Biochemist: What is the target, and where does the binder sit?

Structural biologist: It is the protein export chaperone SecB from Bacteroidota, possibly just one domain. The binder, a nanobody, is modelled against its strands and nearby loops. All structures and binding effects here are computed estimates, untested by experiment.

Biochemist: The target sequence is: MSNPSTSNIQFESFSVRESHIKFNEPGKYKINIQFTPKGYIFINLNQFHLKLDVNIKDAEDKFEIKLSTISVFTYPEEASVDEYKQSLFILNAPAIVFPYIRAYISSLTALSGMPTLTLPTLNMANLGEELKANLSEVLD

The starting nanobody is: QVQLQESGGGLVQPGGSLRLSCAASGTIAGIYAVGWYRQAPGKERELVASILVADRNKYAESVEGRFTISRDNVKNTLYLQMNSLKPEDTAMYYCRDYYDSSWGQGTQVTVSS

The two are predicted to dock like this:
């Protein structure tokens, strides 16, 4: 039995399933960042999958990064899925994943011959609300 | 967004084999979390086998050891290899993409002597 004070998720893996970078010329661009979060709760496996897609582009289509990422978490059998949908799945899981995405983009830009692009601190509450609206339960 | 089309069903004798295919279109990133389901007449649709991102294949007890699920992300195709088929395996077989909540139209498998 897990510790009674814990509402735990365990981070199992992070993967970038698709990565695109395109730019006309090396340099700094004024960028907009769009995250598209979706979550999938596999009830019979006690797994939560966070699909967090990132699109970064300038206003003139001269620079673009597109990532498709999947992160896998496990959670205790005794966990209340309804409670986790209000907290750990939508706030803690994205907070755990974001540093990996930041590091990936910084490395991707640096290794592409670009000035290193380091993502700013995100407002996790706004991302969490969007994720909450895009949770799905898989009952197999 | 994702379109799924099953094929490879047919009539086969007990003990025979079939390989089902599920071709996916409408996504470049491929199929990440997928499964095969089946539905016999008058019964509910049941999970047969699944692949999730964590590389853990799952099988229904009734097919364990006889069926093998696999995936080719280059071709965007999911497979179900069915060996040692039994009459109780007769059903319409469907593939499913869990991330898009998509189903295919199904392919019929009939096992009879």
């Amino acid at each position: 039995m897990s510790n009674p004070s814990t509402s735990n998720i365990q981070f199992e893996s992070f993967s970038v399933r698709e990565s695109h970078i395109k730019f006309n010329e090396p340099g700094k661009y004024k960028i907009n960042i769009q995250f598209t979060p979706k979550g999938y709760i596999f009830i019979n496996l006690n797994q939560f999958h966070l699909k967090l897609d990132v699109n970064i582009k300038d206003a003139e289509d001269k620079f673009e990064i597109k990532l498709s990422t999947i992160s896998v978490f496990t959670y205790p059998e005794e966990a209340s899925v309804d409670e986790y949908k209000q907290s750990l799945f939508i706030l803690n899981a994205p907070a755990i994943v974001f540093p990996y995405i930041r590091a990936y983009i910084s490395s991707l830009t640096a290794l592409s011959g670009m000035p290193t692009l380091t993502l700013p601190t995100l407002n996790m509450a706004n991302l969490g609300e969007e994720l909450k609206a895009n949770l799905s339960e898989v009952l197999d | 967004q994702v379109q799924l089309q099953e094929s490879g069903g047919g009539l086969v004798q007990p003990g025979g084999s079939l390989r089902l295919s599920c071709a996916a279109s409408g996504t470049i990133a491929g199929i990440y979390a997928v499964g095969w389901y089946r539905q016999a007449p008058g019964k509910e649709r049941e999970l047969v086998a699944s692949i999730l991102v964590a590389d853990r294949n799952k099988y229904a007890e009734s097919v364990e050891g006889r069926f093998t699920i696999s995936r080719d992300n280059v071709k965007n195709t999911l497979y179900l290899q069915m060996n040692s088929l039994k009459p109780e395996d007769t059903a319409m077989y469907y593939c499913r993409d869990y991330y898009d909540s998509s189903w295919g139209q199904g392919t019929q498998v009939t096992v009879s002597s």

Numbering each chain sequentially, without an antibody scheme, what touches what?

Structural biologist: In the binder's CDR1, Y32 rests on target R17. In CDR2, L52 meets target F42 and L45, and V53 meets target V72. In CDR3, Y98 lies against target F42 and V138, and Y99 against target Y40, H49 and I70. Binder Y37 and R96 make polar contacts with target D140.

Biochemist: Tell me what L52M does to affinity for the target.

Structural biologist: Lowers it, by prediction. L52 fits against target F42 and L45, whereas the methionine candidate cannot be placed reliably. Branched leucine may suit this hydrophobic patch better than a flexible chain. The parent sequence, our best design so far, stays.

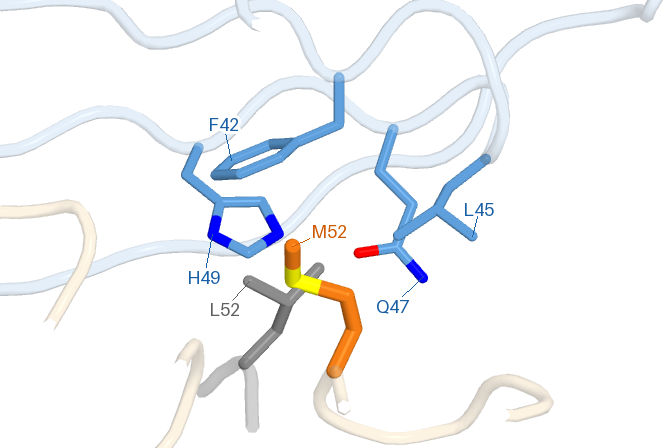
L52M near target F42, L45, Q47 and H49, with the old side chain gray, the new one orange and target residues blue. Only one of the repeated predictions is pictured each time, with dashes for its possible hydrogen bonds; the text follows the consensus of the predictions, so the two can differ.

Biochemist: Gain, loss or no change from A29R+R96N+Y98W?

Structural biologist: A predicted loss, with no dependable binding pose. Asparagine cannot keep R96's salt bridge to target D140, and tryptophan may crowd target F42 and V138. A29 only grazes target E18, but no single change can be blamed.

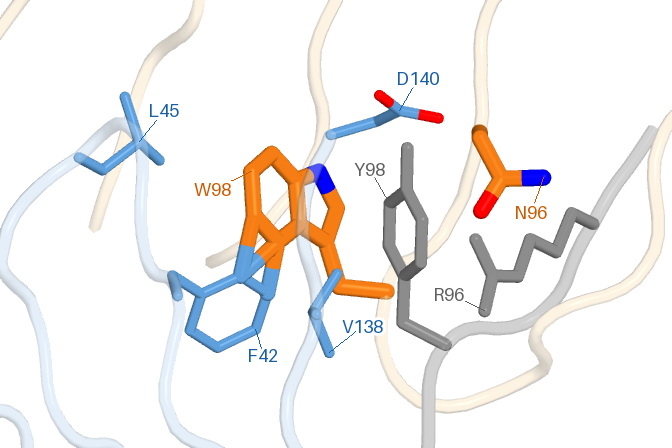
Y98W+R96N near target F42, L45, V138 and D140.

Biochemist: True or false: Y32R+A54G would boost the binder's affinity.

Structural biologist: False; predicted affinity goes down, and the placement becomes uncertain. Y32 lies against target R17, so arginine there could bring like charges together. A54's faint contact with target Q47 and V72 may also matter.

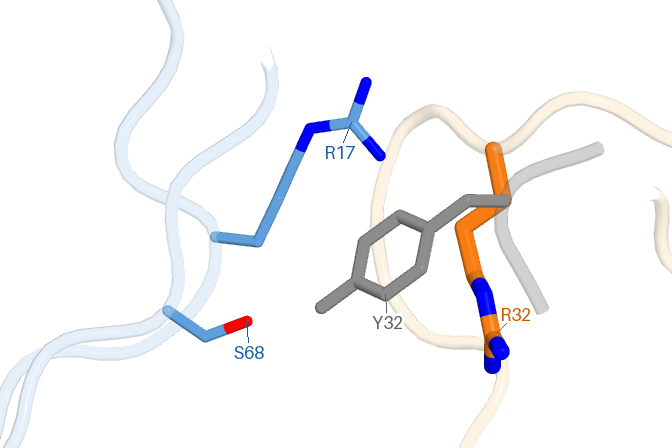
Y32R near target R17 and S68.

Biochemist: What's the verdict on K58R?

Structural biologist: Favourable: predicted binding improves, and this becomes the parent sequence. Lysine only skims target N44, L45 and D140, while arginine settles against L45. Its broad, flat end probably offers more packing surface with the same charge.

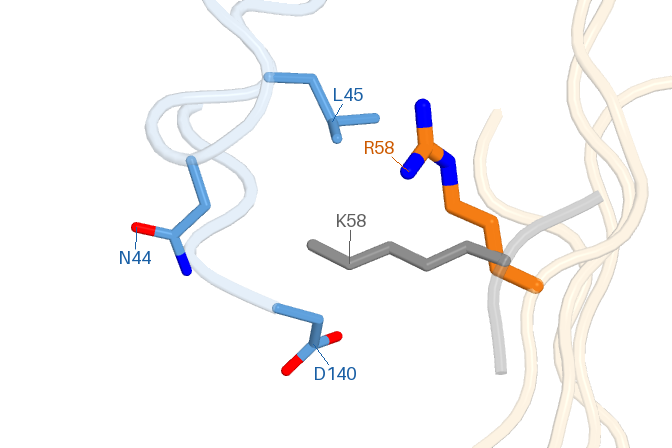
K58R near target N44, L45 and D140.

Biochemist: Tell me what I28Y+D55H+Y99W+D100E does to affinity.

Structural biologist: Lowers it sharply in the prediction, leaving no reliable pose. Y99 nestles among target Y40, H49 and I70, hydrogen bonding to H49, and tryptophan is bulkier and lacks its hydroxyl. D55's hydrogen bond to target Q47 is also at risk. I28 and D100 make little contact, though the effects cannot be separated.

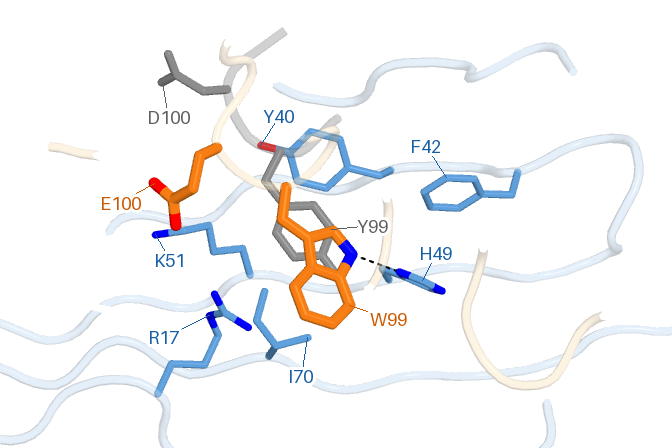
Y99W+D100E near target Y40, H49, K51 and I70.

Biochemist: Gain, loss or no change from I28H+A29D?

Structural biologist: A predicted gain, and both changes carry forward. Binder position 29 trades contact with target R17 and a backbone hydrogen bond to E18 for a salt bridge to target K51. That attraction may outweigh repulsion from nearby target E18 and D53. H28 makes no lasting contact, while binder V53 now reaches target I70.

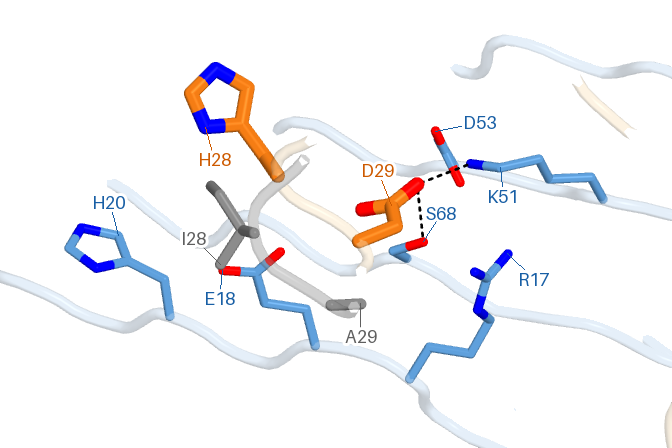
A29D+I28H near target R17, E18, K51 and D53.

Biochemist: True or false: I31K would boost affinity.

Structural biologist: False; modelled affinity goes down. Neither side chain consistently touches the target, so the contacts don't explain it.

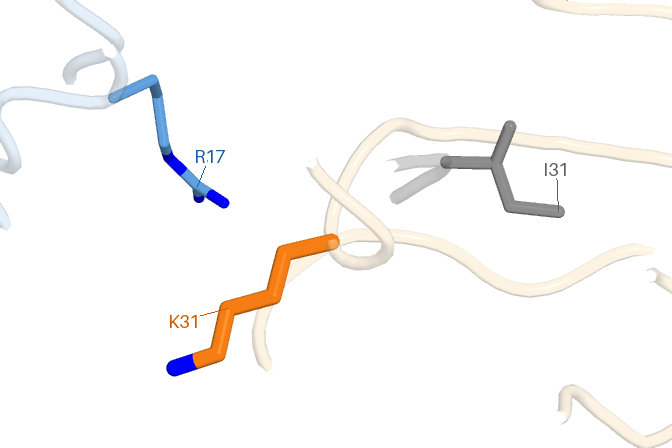
I31K near target R17, with the old binder laid onto the new pose.

Biochemist: What's the verdict on Y32L+V53L?

Structural biologist: Unfavourable, with weaker predicted binding. L32 keeps the contact with target R17. But V53 sits snugly on target I70 and V72, whereas L53 only brushes them and H49. The longer side chain may fit poorly in this setting.

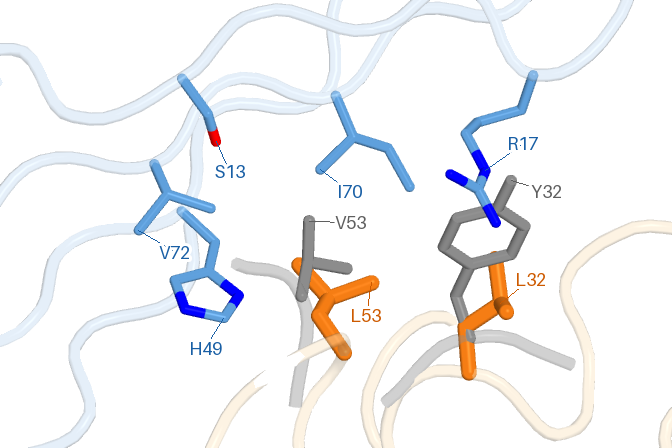
V53L+Y32L near target R17, H49, I70 and V72.

Biochemist: Tell me what A54G+R56K+S101N does to affinity.

Structural biologist: Raises it, by prediction, so all three join the parent sequence. Binder position 54 gives up packing against target V72 for a glancing contact with S13. Positions 56 and 101 have no stable target contact before or after, so the contacts leave this gain unexplained.

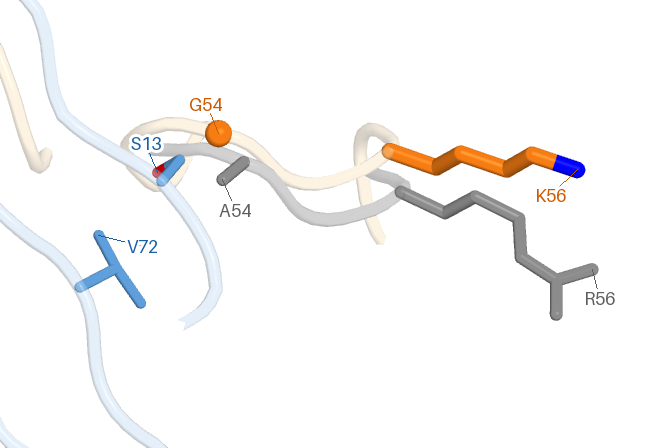
A54G+R56K with target S13 and V72.

Biochemist: Gain, loss or no change from V53L alone?

Structural biologist: A computed loss. Valine spans target I70 and V72, while leucine keeps only I70. In this pose, the shorter side chain seems to match that hydrophobic pair better.

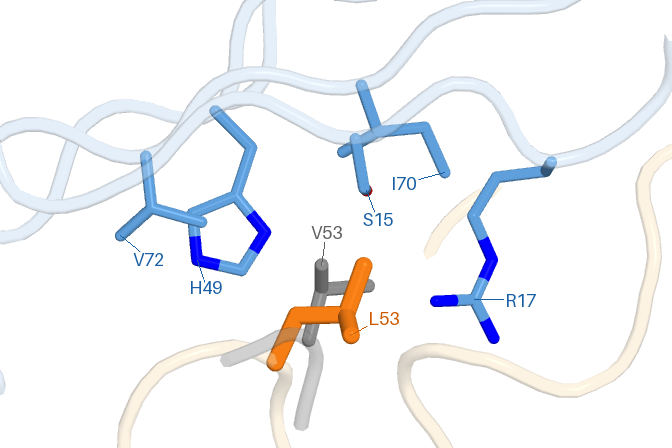
V53L near target H49, I70 and V72.

Biochemist: True or false: H28I+V53L+N57T would boost affinity.

Structural biologist: False; predicted affinity goes down. The binder shifts, and L53 meets target H49 and V72 instead of I70 and V72. I28 finds no stable partner, and T57 grazes target L45. Binder A33 and R58 gain packing against target F42 and N44 respectively, but R96 loses a hydrogen bond to target L139's backbone. The gains apparently fall short.

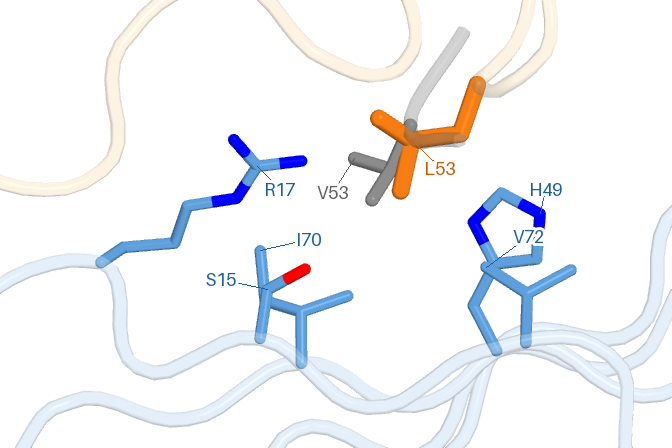
V53L near target R17, H49, I70 and V72.

Biochemist: What's the verdict on H28I+Y32L+V53L+N57T?

Structural biologist: Favourable: modelled binding improves, giving a new parent sequence. The pose shifts, with L53 against target H49 and V72 and making a backbone hydrogen bond to Q47. Target R17 gains packing from I28 and a salt bridge from D29. Binder A33 meets target F42, and L52 reaches target Q47.

Only Y32L separates this from the previous candidate, so it tips the balance here. Yet L32 hardly reaches target R17 and I70, where tyrosine rests firmly. The smaller residue may let its neighbours settle closer.

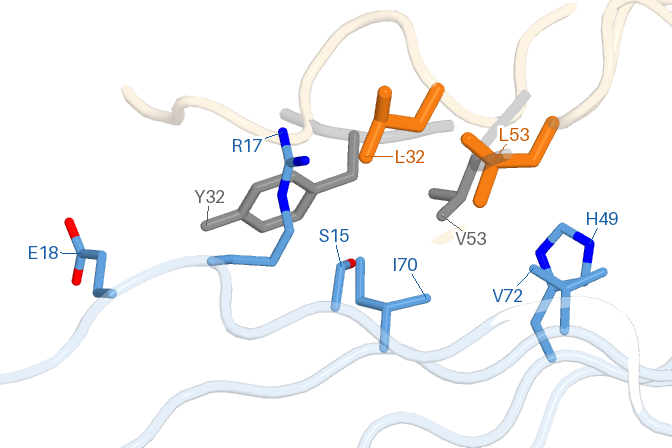
V53L+Y32L near target R17, E18, H49, I70 and V72.

Biochemist: Tell me what I28K+L52V+Y98R does to affinity.

Structural biologist: Lowers it greatly, by prediction. R98 gains a salt bridge to target D140 but loses V138, V52 no longer reaches target Q47, and position 28 moves from target R17 to E18. D29's salt bridge to target R17 also goes, as do hydrogen bonds from binder L53 and R58. The new charge pair seems poor compensation.

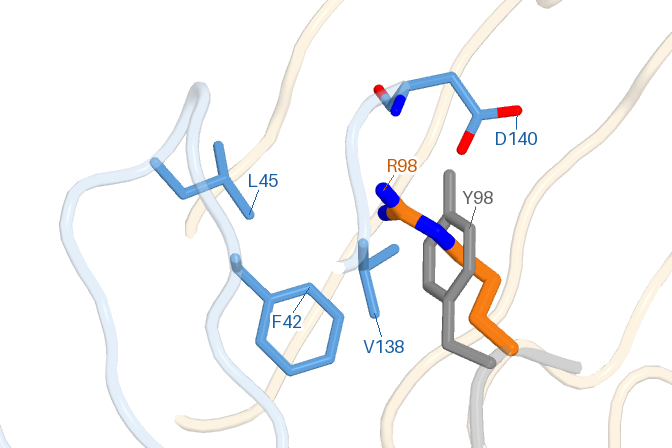
Y98R near target F42, L45, V138 and D140.

Biochemist: Gain, loss or no change from A33L?

Structural biologist: A large predicted loss, without a trustworthy pose. Alanine's methyl group already lies against target F42, so there is probably no room for leucine.

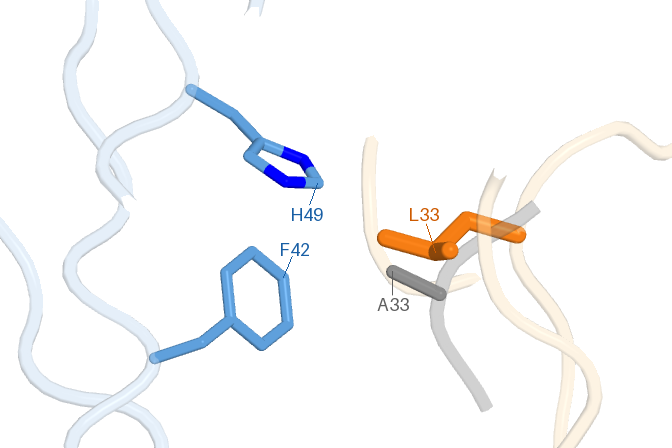
A33L near target F42 and H49.

Biochemist: True or false: I28W+S50W+K56I+T57F would boost affinity.

Structural biologist: False; computed affinity falls steeply. W50 reaches target L45 but forfeits serine's hydrogen bond to the backbone of target D140. W28 loses target R17, and I56 and F57 offer little contact. D29's salt bridge to target R17 and A33's packing against target F42 disappear too, suggesting the added bulk disturbs the fit.

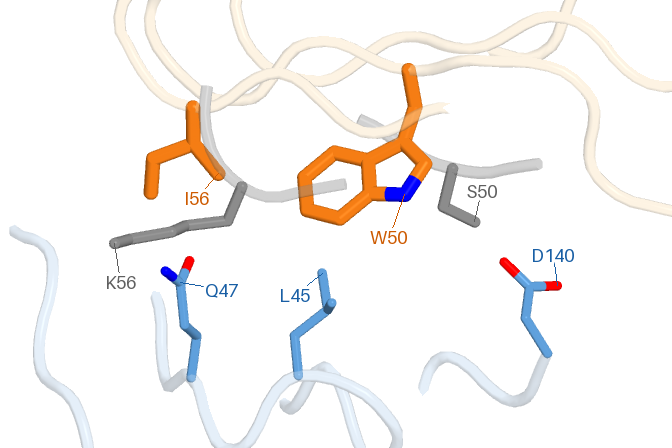
S50W+K56I near target L45, Q47 and D140.

Biochemist: What's the verdict on Y98D+Y99N?

Structural biologist: Unfavourable, with far weaker predicted binding and no reliable placement. Y98 covers target F42, V138 and D140, and Y99 covers target Y40, H49, K51 and I70. Short polar side chains probably cannot replace those rings, and aspartate may repel target D140.

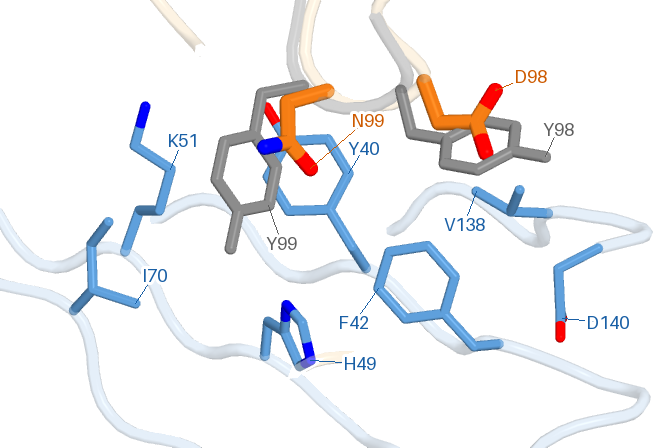
Y99N+Y98D laid onto the earlier design's pose, near target Y40, F42, H49, V138 and D140.

Biochemist: Tell me what L32F+S50V+L52D does to affinity.

Structural biologist: Lowers it markedly in the prediction, and the pose is unresolved. D52 would put a charge against hydrophobic target F42 and L45, V50 lacks a hydroxyl to bond with target D140, and F32 restores bulk near target R17 and I70. Any of these could contribute.

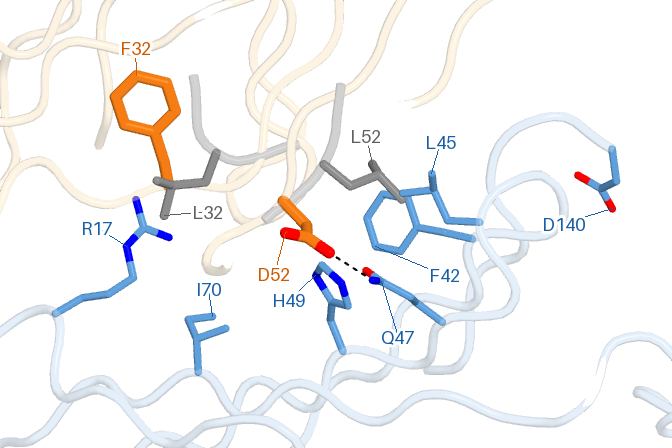
L52D+L32F near target R17, F42, L45, Q47 and I70.

Biochemist: Gain, loss or no change from D100E?

Structural biologist: A predicted gain, and it is kept. Neither side chain holds a target contact, though binder I28 gains a backbone hydrogen bond to target R17, so the benefit may be indirect. The earlier loss involving D100E may therefore reflect its companion changes or its different parent sequence.

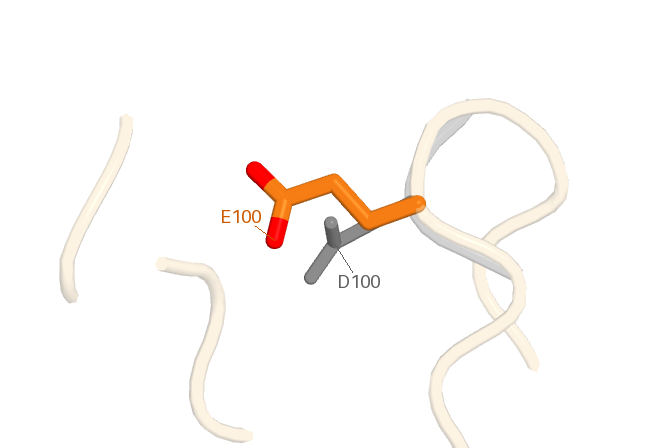
D100E, with no target residue close enough to be drawn.

Biochemist: Which design is best overall?

Structural biologist: That last candidate, with a confidently modelled interface and far better predicted binding than the start. It carries A29D+Y32L+V53L+A54G+R56K+N57T+K58R+D100E+S101N, with position 28 back to isoleucine.

Its sequence is: QVQLQESGGGLVQPGGSLRLSCAASGTIDGILAVGWYRQAPGKERELVASILLGDKTRYAESVEGRFTISRDNVKNTLYLQMNSLKPEDTAMYYCRDYYENSWGQGTQVTVSS

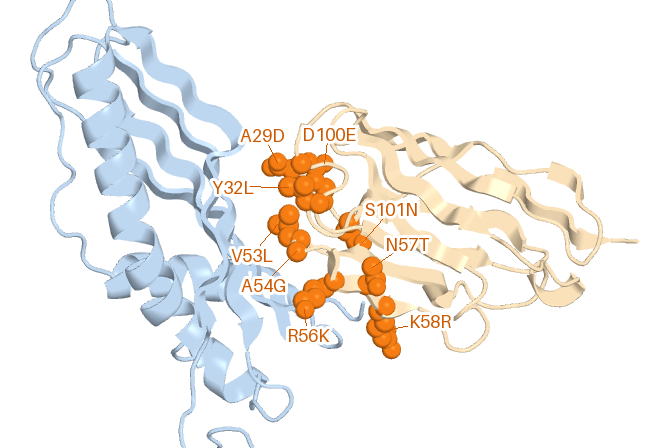
The whole final complex, with the target pale blue, the binder pale orange and side chains that differ from the start as orange spheres.

Biochemist: So what does this target want from a binder?

Structural biologist: The predictions favour aromatic and hydrophobic packing at the centre: binder Y98 over target F42 and V138, Y99 among target Y40, H49 and I70, L52 against target F42 and L45, and a small A33 beside target F42. Around that, they favour I28 against target R17, an acidic residue at 29 pairing with target R17 and K51, and R58 along target N44 and L45, hydrogen bonding to the backbone of target D140. Binder L53 suits target H49 and V72, but comes out ahead only alongside L32 in the shifted pose.

They argue against bulk at binder positions 33 and 50, lysine at 31, and replacing L52 or either CDR3 tyrosine, although the evidence for position 50 and the tyrosines comes only from combined changes.